Side-chain replacements in a minibinder modelled against a Bacteroidota tautomerase

Target tautomerase: MPYIQLEVRNHYPIETKKALAKAIGKAYAEIMEADIRRITVTIRELGDGSIWRCSEDEPWPAAIMMCDIRSGRPESMREELSKALVLLCNTHLELAVNELNIEFTQHSGDEMYHQWLGRLSDDWKPGGN

Starting minibinder, 91 residues: GRGRRRELAAEMLRELAEILMERFDRTAEETREYDSREDRRRVLMRVFERYSGIFLDIMEFAAERGDRDAVEELARLFRRFRRRALEELRR

Backbone model:
């Protein structure tokens, strides 16, 4: 079950967040060849002053996304997804240039439990869920 | 399969382009209240530059996927966006 956690400093209307979550799910399902129904997105609105990117001088406003996914997707798929996610977030949330970074964490399928499946998952394979 | 997923990605990219155009129009409407035409033009130019950058990134994404129809449609939308922006910047 892919889990996408987005942390941003601003607050947004519910409709904006719903539209973004929908778009993220569609992009993930298409690019990563996954079942859209397995995708969960959180949007954490931390508030001004609660998230920063460090530098040698002043810290900068930041946004970060952590994508917790099954192992097996090649780097090219993860890179394509990252580019799409940046476009989605910058458009829907009006993030600044270079504000969003994306990190991936990968795990075996047996680290995921689906209630409707009633068991741990399998690793990802091309053409699989 | 693959054709269906390419259609969904193209729809997503068109929707993003339309969001940018709608937000520009909203900014143009909201800034008509400004006392200074120069202040209005500065705001509109800043927004136009920002959204043009995103718009070009959207087209590049479509091109990298090999979706020539999406690139052509996005290019038509971009020319419309640019024309609309120039009209507002001249007011």
């Amino acid at each position: 079950m892919p889990y996408i956690q987005l942390e941003v400093r601003n607050h947004y209307p519910i409709e904006t967040k719903k539209a973004l979550a929908k778009a993220i799910g569609k992009a993930y399902a298409e690019i990563m060849e996954a079942d859209i129904r397995r995708i969960t997105v959180t949007i954490r609105e931390l508030g001004d002053g609660s998230i920063w990117r460090c530098s040698e001088d002043e810290p900068w406003p930041a946004a970060i996304m952590m994508c917790d996914i099954r192992s097996g997707r090649p780097e090219s798929m993860r890179e394509e997804l990252s580019k799409a996610l940046v476009l989605l977030c910058n458009t829907h949330l009006e993030l600044a240039v270079n504000e969003l970074n994306i990190e991936f964490t990968q795990h075996s399928g047996d680290e995921m439990y689906h209630q409707w499946l009633g068991r741990l998952s399998d690793d990802w394979k091309p053409g699989g869920n | 399969g693959r054709g269906r997923r390419r259609e969904l990605a193209a729809e997503m990219l068109r929707e993003l382009a339309e969001i940018l155009m709608e937000r520009f129009d909203r900014t143009a409407e909201e800034t008509r209240e400004y006392d200074s035409r120069e202040d209005r033009r500065r705001v509109l130019m800043r927004v136009f530059e920002r959204y043009s950058g995103i718009f070009l990134d959207i087209m590049e994404f479509a091109a990298e996927r090999g979706d020539r129809d999406a690139v052509e449609e996005l290019a038509r939308l971009f020319r419309r966006f640019r024309r609309r922006a120039l009209e507002e910047l001249r007011r």

The site comprised two helical stretches of the target, around Glu30 and from Glu80 to His92, with their adjoining loops. The binder's first helix initially laid nonpolar side chains over target Leu87, Leu88 and Thr91, while its second contributed Phe61. Salt bridges to target Glu30, Glu80, Lys83 and Glu94 bordered this patch. All structures and outcomes described here were computed, and none was measured. Each design was made from, and compared with, the best one so far, termed the parent sequence.

The first design carried L8F in the binder's first helix, where Leu8 only grazed target Glu30. The replacement was predicted to be favorable for binding and was kept. Phe8 rested against target Lys26, Ala27 and Glu30, although binder Ala9 and Arg65 lost their polar links to Glu30. The ring probably covered nonpolar parts of the target helix that leucine could not reach.

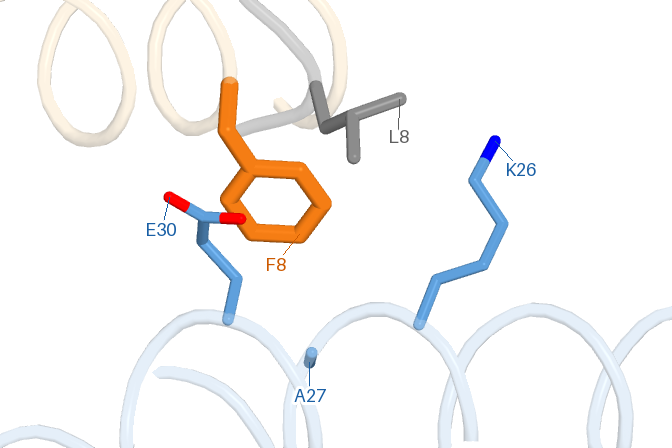
L8F beside target Lys26, Ala27 and Glu30, with the old side chain gray, the new one orange and target residues blue, as in all close-ups. Dashes in these pictures mark polar contacts in a single prediction; the text follows the consensus of the predictions, so the two can differ.

F8Y, L16I and F61W were introduced together. Phe8 had covered target Lys26, Ala27 and Glu30; Leu16 had met target Leu87, Leu88 and Thr91; and Phe61 had met target Lys83, Ala84 and Leu87. Modelled binding moved sharply downward, and the design was dropped. No reliable bound arrangement emerged, so the cause could not be located, though reshaping three packing residues at once may have spoiled the fit.

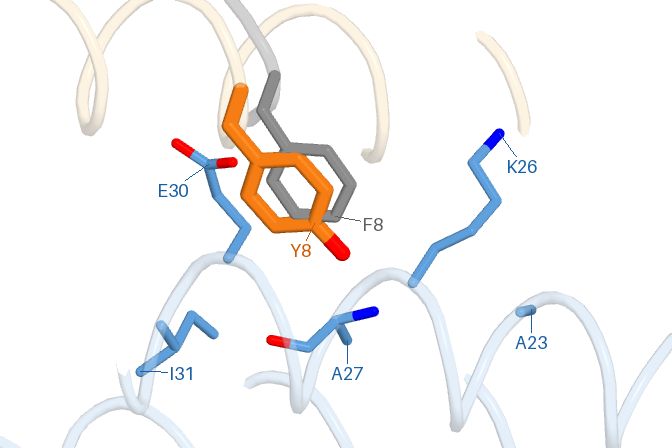
F8Y with target Ala23, Lys26, Ala27, Glu30 and Ile31.

R23K altered an arginine that hydrogen-bonded to the backbone of target Thr91 and His92, lay against His92 and paired with Glu94. It was judged likely to benefit binding and entered the parent sequence. Lys23 lost the Thr91 bond, retained the other interactions and added packing against Glu94. Its slimmer tip may have fitted the end of this target helix better while preserving the charge.

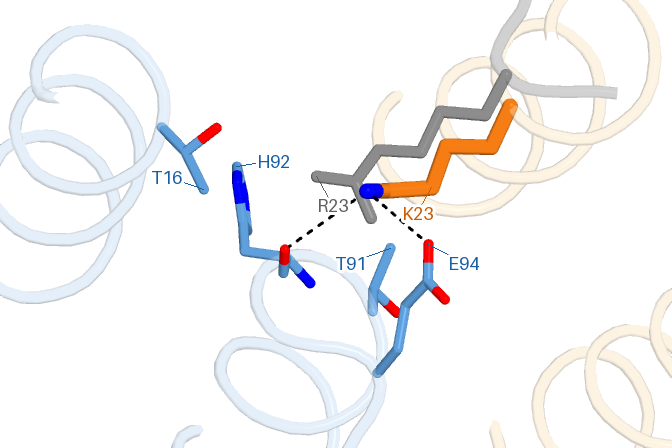
R23K with target Thr16, Thr91, His92 and Glu94.

The next design combined R4F, I19V and K23L. Arg4 had brushed target Glu30, Ile19 had rested on target Thr91, and Lys23 had engaged target His92 and Glu94. The computed effect on binding was strongly negative, and none was retained. The binder could not be placed with confidence. Leucine can supply neither of lysine's polar interactions, which was one possible cause among the three changes.

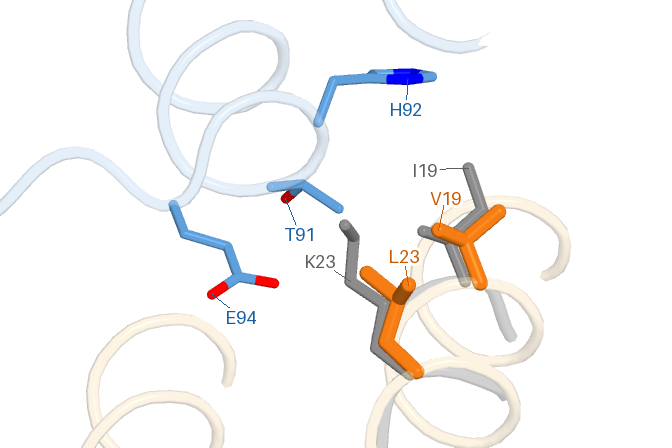
K23L and I19V, laid onto the earlier design's pose, with target Thr91, His92 and Glu94.

D57G and I58Y lay in the second helix, where Asp57 skimmed target Leu87 and Ile58 pressed against it. The model suggested that the pair enhanced recognition of the target, and both were adopted. Gly57 remained peripheral, whereas Tyr58 kept the Leu87 contact and hydrogen-bonded to target Thr91. Binder Arg50 also reached target Ala96. Either the tyrosine or the removal of a charge beside Leu87 could have helped.

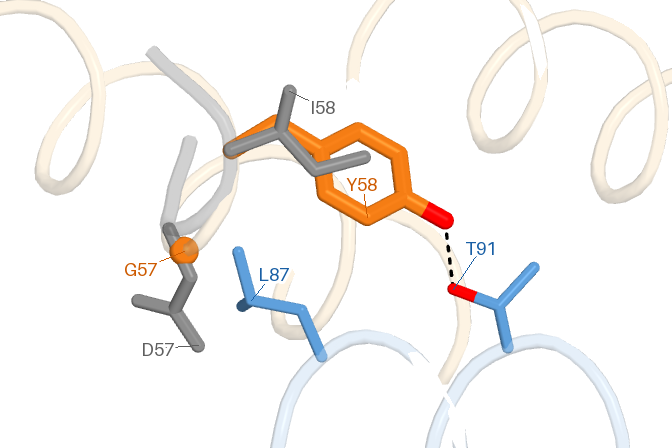
I58Y and D57G with target Leu87 and Thr91.

Y51F, G57A and R65K followed. Tyr51 had packed against and hydrogen-bonded to target Glu94, Gly57 had lain just beside target Leu87, and Arg65 had paired with target Glu80. The set was predicted to favor binding and was carried forward. Phe51 kept the packing without the hydrogen bond, Ala57 stayed marginal, and Lys65 preserved the salt bridge. These contacts did not explain the gain, although alanine generally stabilizes a helix better than glycine.

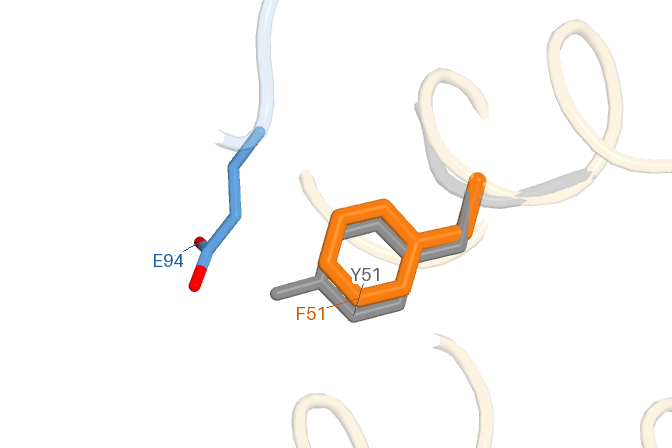
Y51F with target Glu94.

R4W replaced an arginine that by then formed a salt bridge with target Glu30. Per the model, binding moved neither up nor down, and the parent sequence stood. Trp4 lay against Glu30 instead, while binder Arg5 and Phe61 lost touch with target Ile31 and Ala84, respectively. The new packing may have offset these losses.

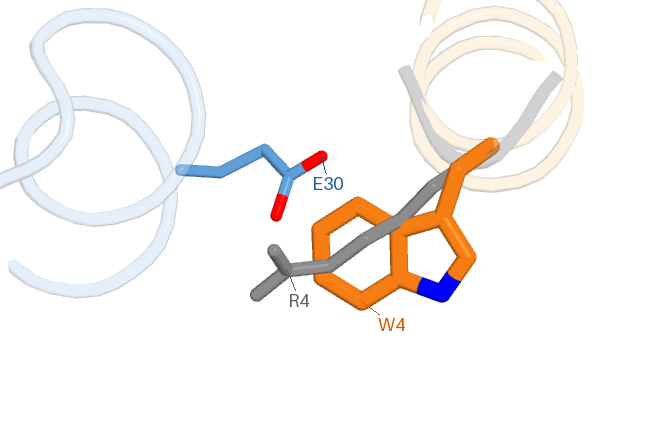
R4W with target Glu30.

A9I, V47K and G53A involved two binder residues with no persistent target contact, Ala9 and Val47, and Gly53, which grazed target Val97. Together they were expected to benefit binding, and all joined the parent sequence. Ile9 reached target Glu80, Lys47 formed a salt bridge with target Glu94, and Ala53 still only skimmed Val97. Added contacts and a firmer helix were both plausible contributors.

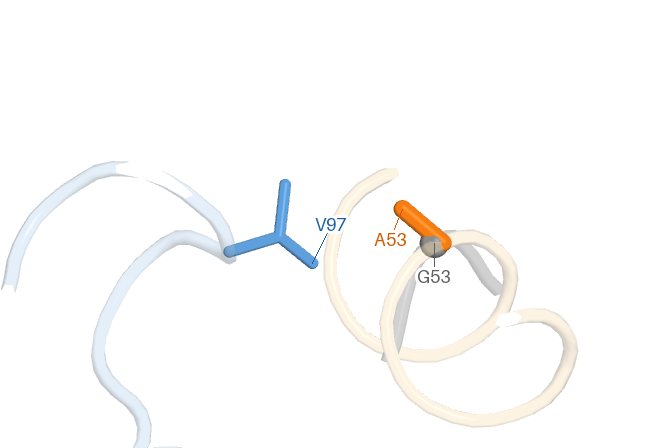
G53A with target Val97.

F8W, L16H and F61I changed the phenylalanine over target Lys26, Ala27 and Glu30, the leucine over target Leu87, Leu88 and Thr91, and the phenylalanine over target Lys83, Ala84 and Leu87. Their predicted effect was strongly negative, and they were discarded. Trp8 and His16 kept the old partners, and His16 added a hydrogen bond to target His92, but Ile61 held only Leu87. Binder Met12 also left Ala84. Reduced coverage around Ala84 may have outweighed the new polar contacts.

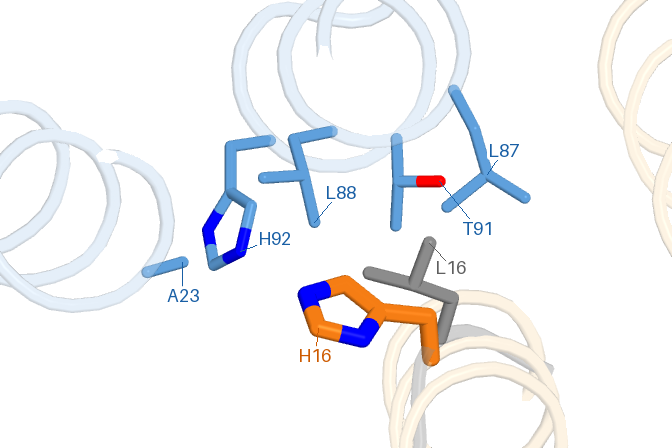
L16H with target Ala23, Leu87, Leu88, Thr91 and His92.

R5K exchanged an arginine that lay against target Ile31 and bridged to Glu33 and Glu80. The model suggested essentially unchanged recognition of the target, so Arg5 stayed. Lys5 lost Glu80 but kept the other two partners and hydrogen-bonded to the Ile31 backbone, apparently an even trade.

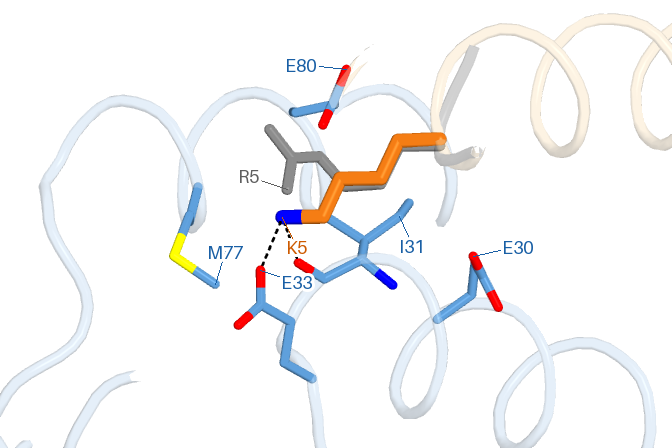
R5K with target Glu30, Ile31, Glu33, Met77 and Glu80.

L13W enlarged a binder residue that made only glancing contact with target Leu87. It was predicted to be highly unfavorable for binding and was rejected. Trp13 did pack against Leu87, but binder Phe61 lost target Ala84. That loss also accompanied the neutral R4W, so it was an insufficient explanation; the bulky ring may have crowded the binder's own helices.

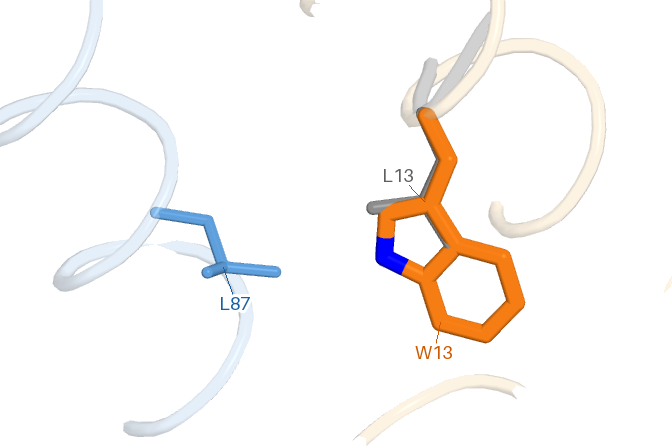
L13W with target Leu87.

L20S shortened a leucine resting on target Thr91. Modelled binding stayed about level, and the leucine was retained. Ser20 scarcely reached Thr91, while binder Arg50 gained contact with target Leu95. The leucine probably contributed little, perhaps because neighboring binder residues also covered Thr91.

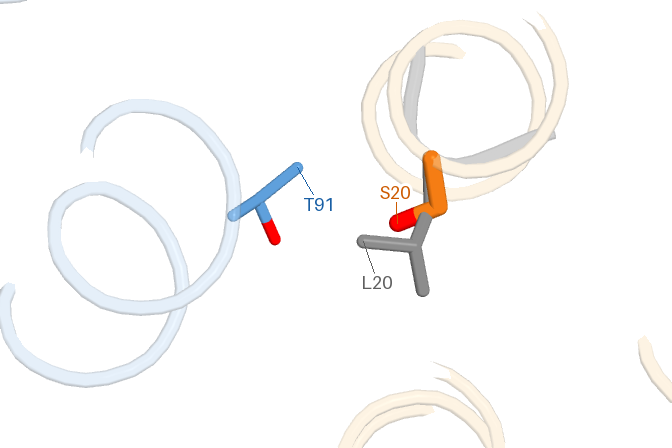
L20S with target Thr91.

L16Q and Y58F were then paired. Leu16 had covered target Leu87, Leu88 and Thr91, and Tyr58 had met Leu87 and hydrogen-bonded to Thr91. The design was judged likely to be neutral for binding and was not adopted. Gln16 lost Leu87 but hydrogen-bonded to target His92, while Phe58 kept only the Leu87 packing. Neither leucine nor the tyrosine hydroxyl appeared indispensable, although opposing effects could have cancelled.

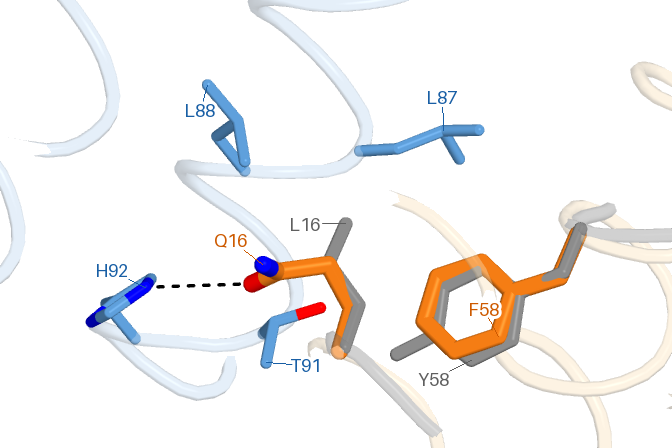
L16Q and Y58F with target Leu87, Leu88, Thr91 and His92.

M12E and I54L replaced a methionine lying on target Ala84 and Leu88 and an isoleucine lying on target Asn90. The computed effect on binding was large and negative, leaving the parent sequence in place. Leu54 still met Asn90, but Glu12 abandoned the nonpolar patch for a salt bridge with target Lys26, and several peripheral contacts disappeared. A charge was probably a poor substitute for methionine's packing, though I54L may have shared responsibility.

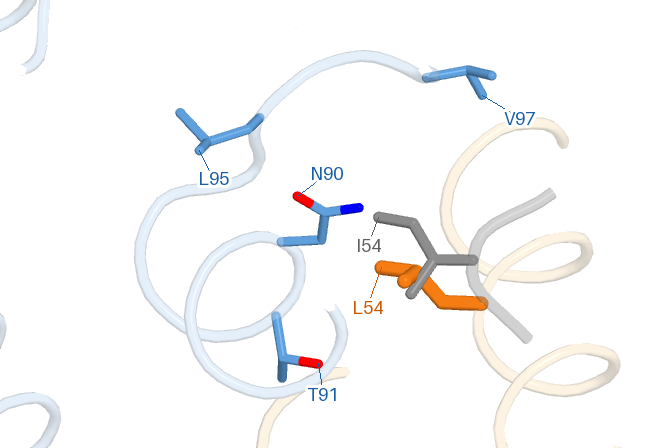
I54L with target Asn90, Thr91, Leu95 and Val97.

R4Q, F8L and K23F came next. Arg4 had touched target Glu30, Phe8 had spanned target Lys26, Ala27 and Glu30, and Lys23 had bonded to target His92 and Glu94. The model suggested that the set hindered recognition, and it was set aside. Gln4 lost steady contact, Leu8 reached only Glu30, and Phe23 packed without either polar interaction. Undoing L8F probably accounted for part of the decline.

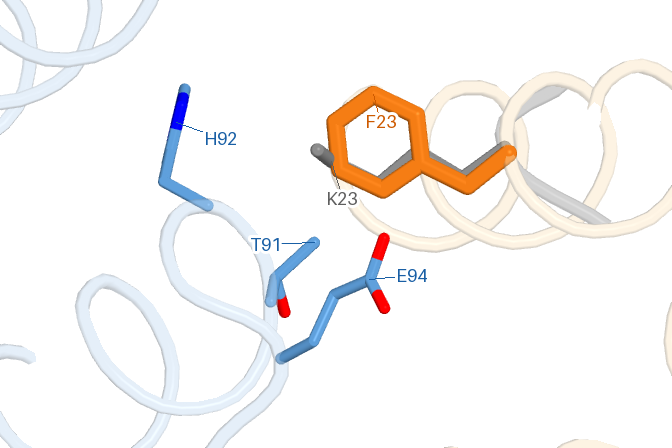
K23F with target Thr91, His92 and Glu94.

L16V, I54L and A57L affected the leucine over target Leu87, Leu88 and Thr91, the isoleucine on target Asn90, and the alanine skimming Leu87. They were predicted to be very unfavorable for binding and were not kept. Val16 reached only Thr91, Leu54 stayed on Asn90, and Leu57 met Leu87. Valine may have been too short to fill the interface, although I54L again complicated the reading.

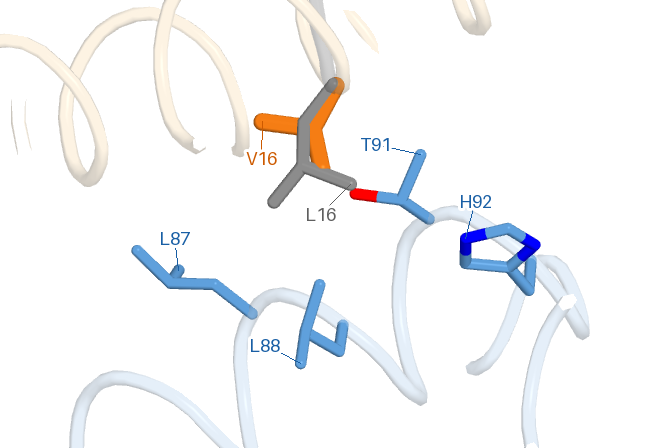
L16V with target Leu87, Leu88, Thr91 and His92.

F8E, F51N and A53E replaced the rings covering target Lys26, Ala27 and Glu30 and target Glu94, along with the alanine near target Val97. Per the model, binding fell steeply, and the design was abandoned. Glu8 touched only Glu30, Asn51 disengaged, and Glu53 met Val97. Binder Arg50 gained a salt bridge to Glu94 as Lys23 lost its own. Lost aromatic packing and added negative charge near target glutamates were likely causes.

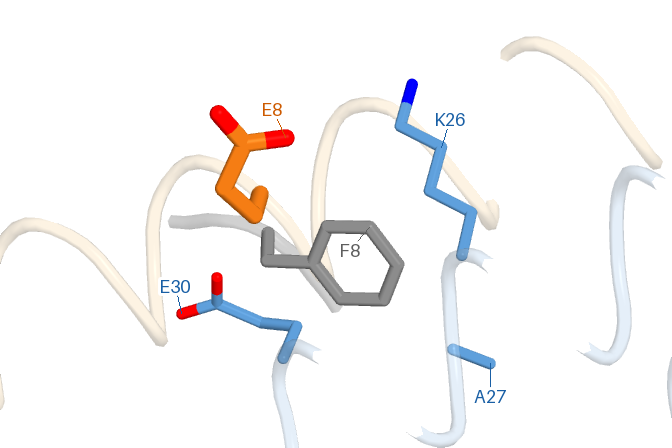
F8E with target Lys26, Ala27 and Glu30.

R5Q removed the charge that paired with target Glu33 and Glu80, from a side chain that also touched Ile31. It was expected to be neutral for binding, and the parent sequence was unchanged. Gln5 merely packed against Glu80, which binder Ile9 no longer reached. These presumably exposed salt bridges seemed to contribute little.

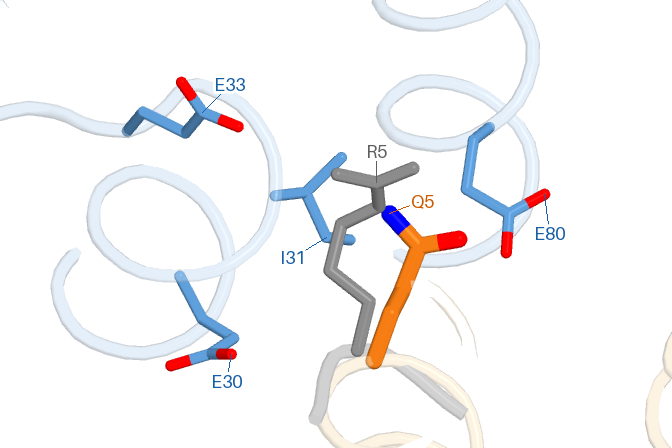
R5Q with target Glu30, Ile31, Glu33 and Glu80.

The best design carried L8F, A9I, R23K, V47K, Y51F, G53A, D57A, I58Y and R65K. It was predicted to bind far better than the starting minibinder, with a confidently modelled interface.

Final sequence: GRGRRREFIAEMLRELAEILMEKFDRTAEETREYDSREDRRRVLMRKFERFSAIFLAYMEFAAEKGDRDAVEELARLFRRFRRRALEELRR

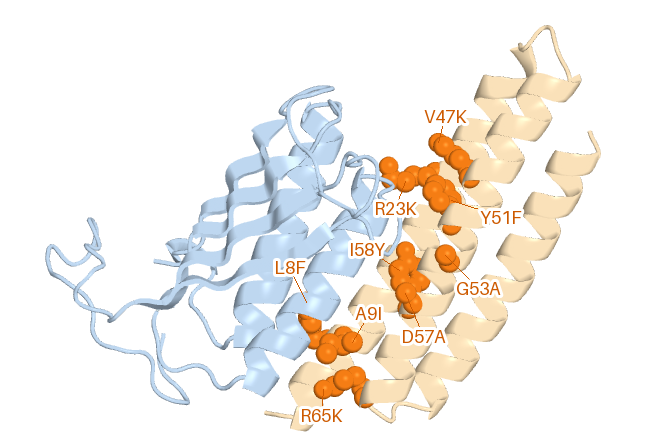
The final complex, with the target pale blue, the binder pale orange and side chains differing from the start as orange spheres.

Overall, the predictions favored nonpolar coverage of target Ala84, Leu87, Leu88 and Thr91, supplied by binder Met12, a leucine-sized residue at 16, and rings at 58 and 61. Isolated replacements supported phenylalanine over leucine at binder position 8, against target Lys26, Ala27 and Glu30, and lysine over arginine at 23, beside target His92 and Glu94. Combined replacements supported Lys47 and Phe51 near Glu94 and alanines at 53 and 57, while binder positions 4, 5 and 20 tolerated change. The predictions argued against tryptophan at binder position 13 and, less certainly because other replacements accompanied them, against acidic residues at 8 or 12, β-branched residues at 16, nonpolar residues at 23, leucine at 54 and replacement of Phe61.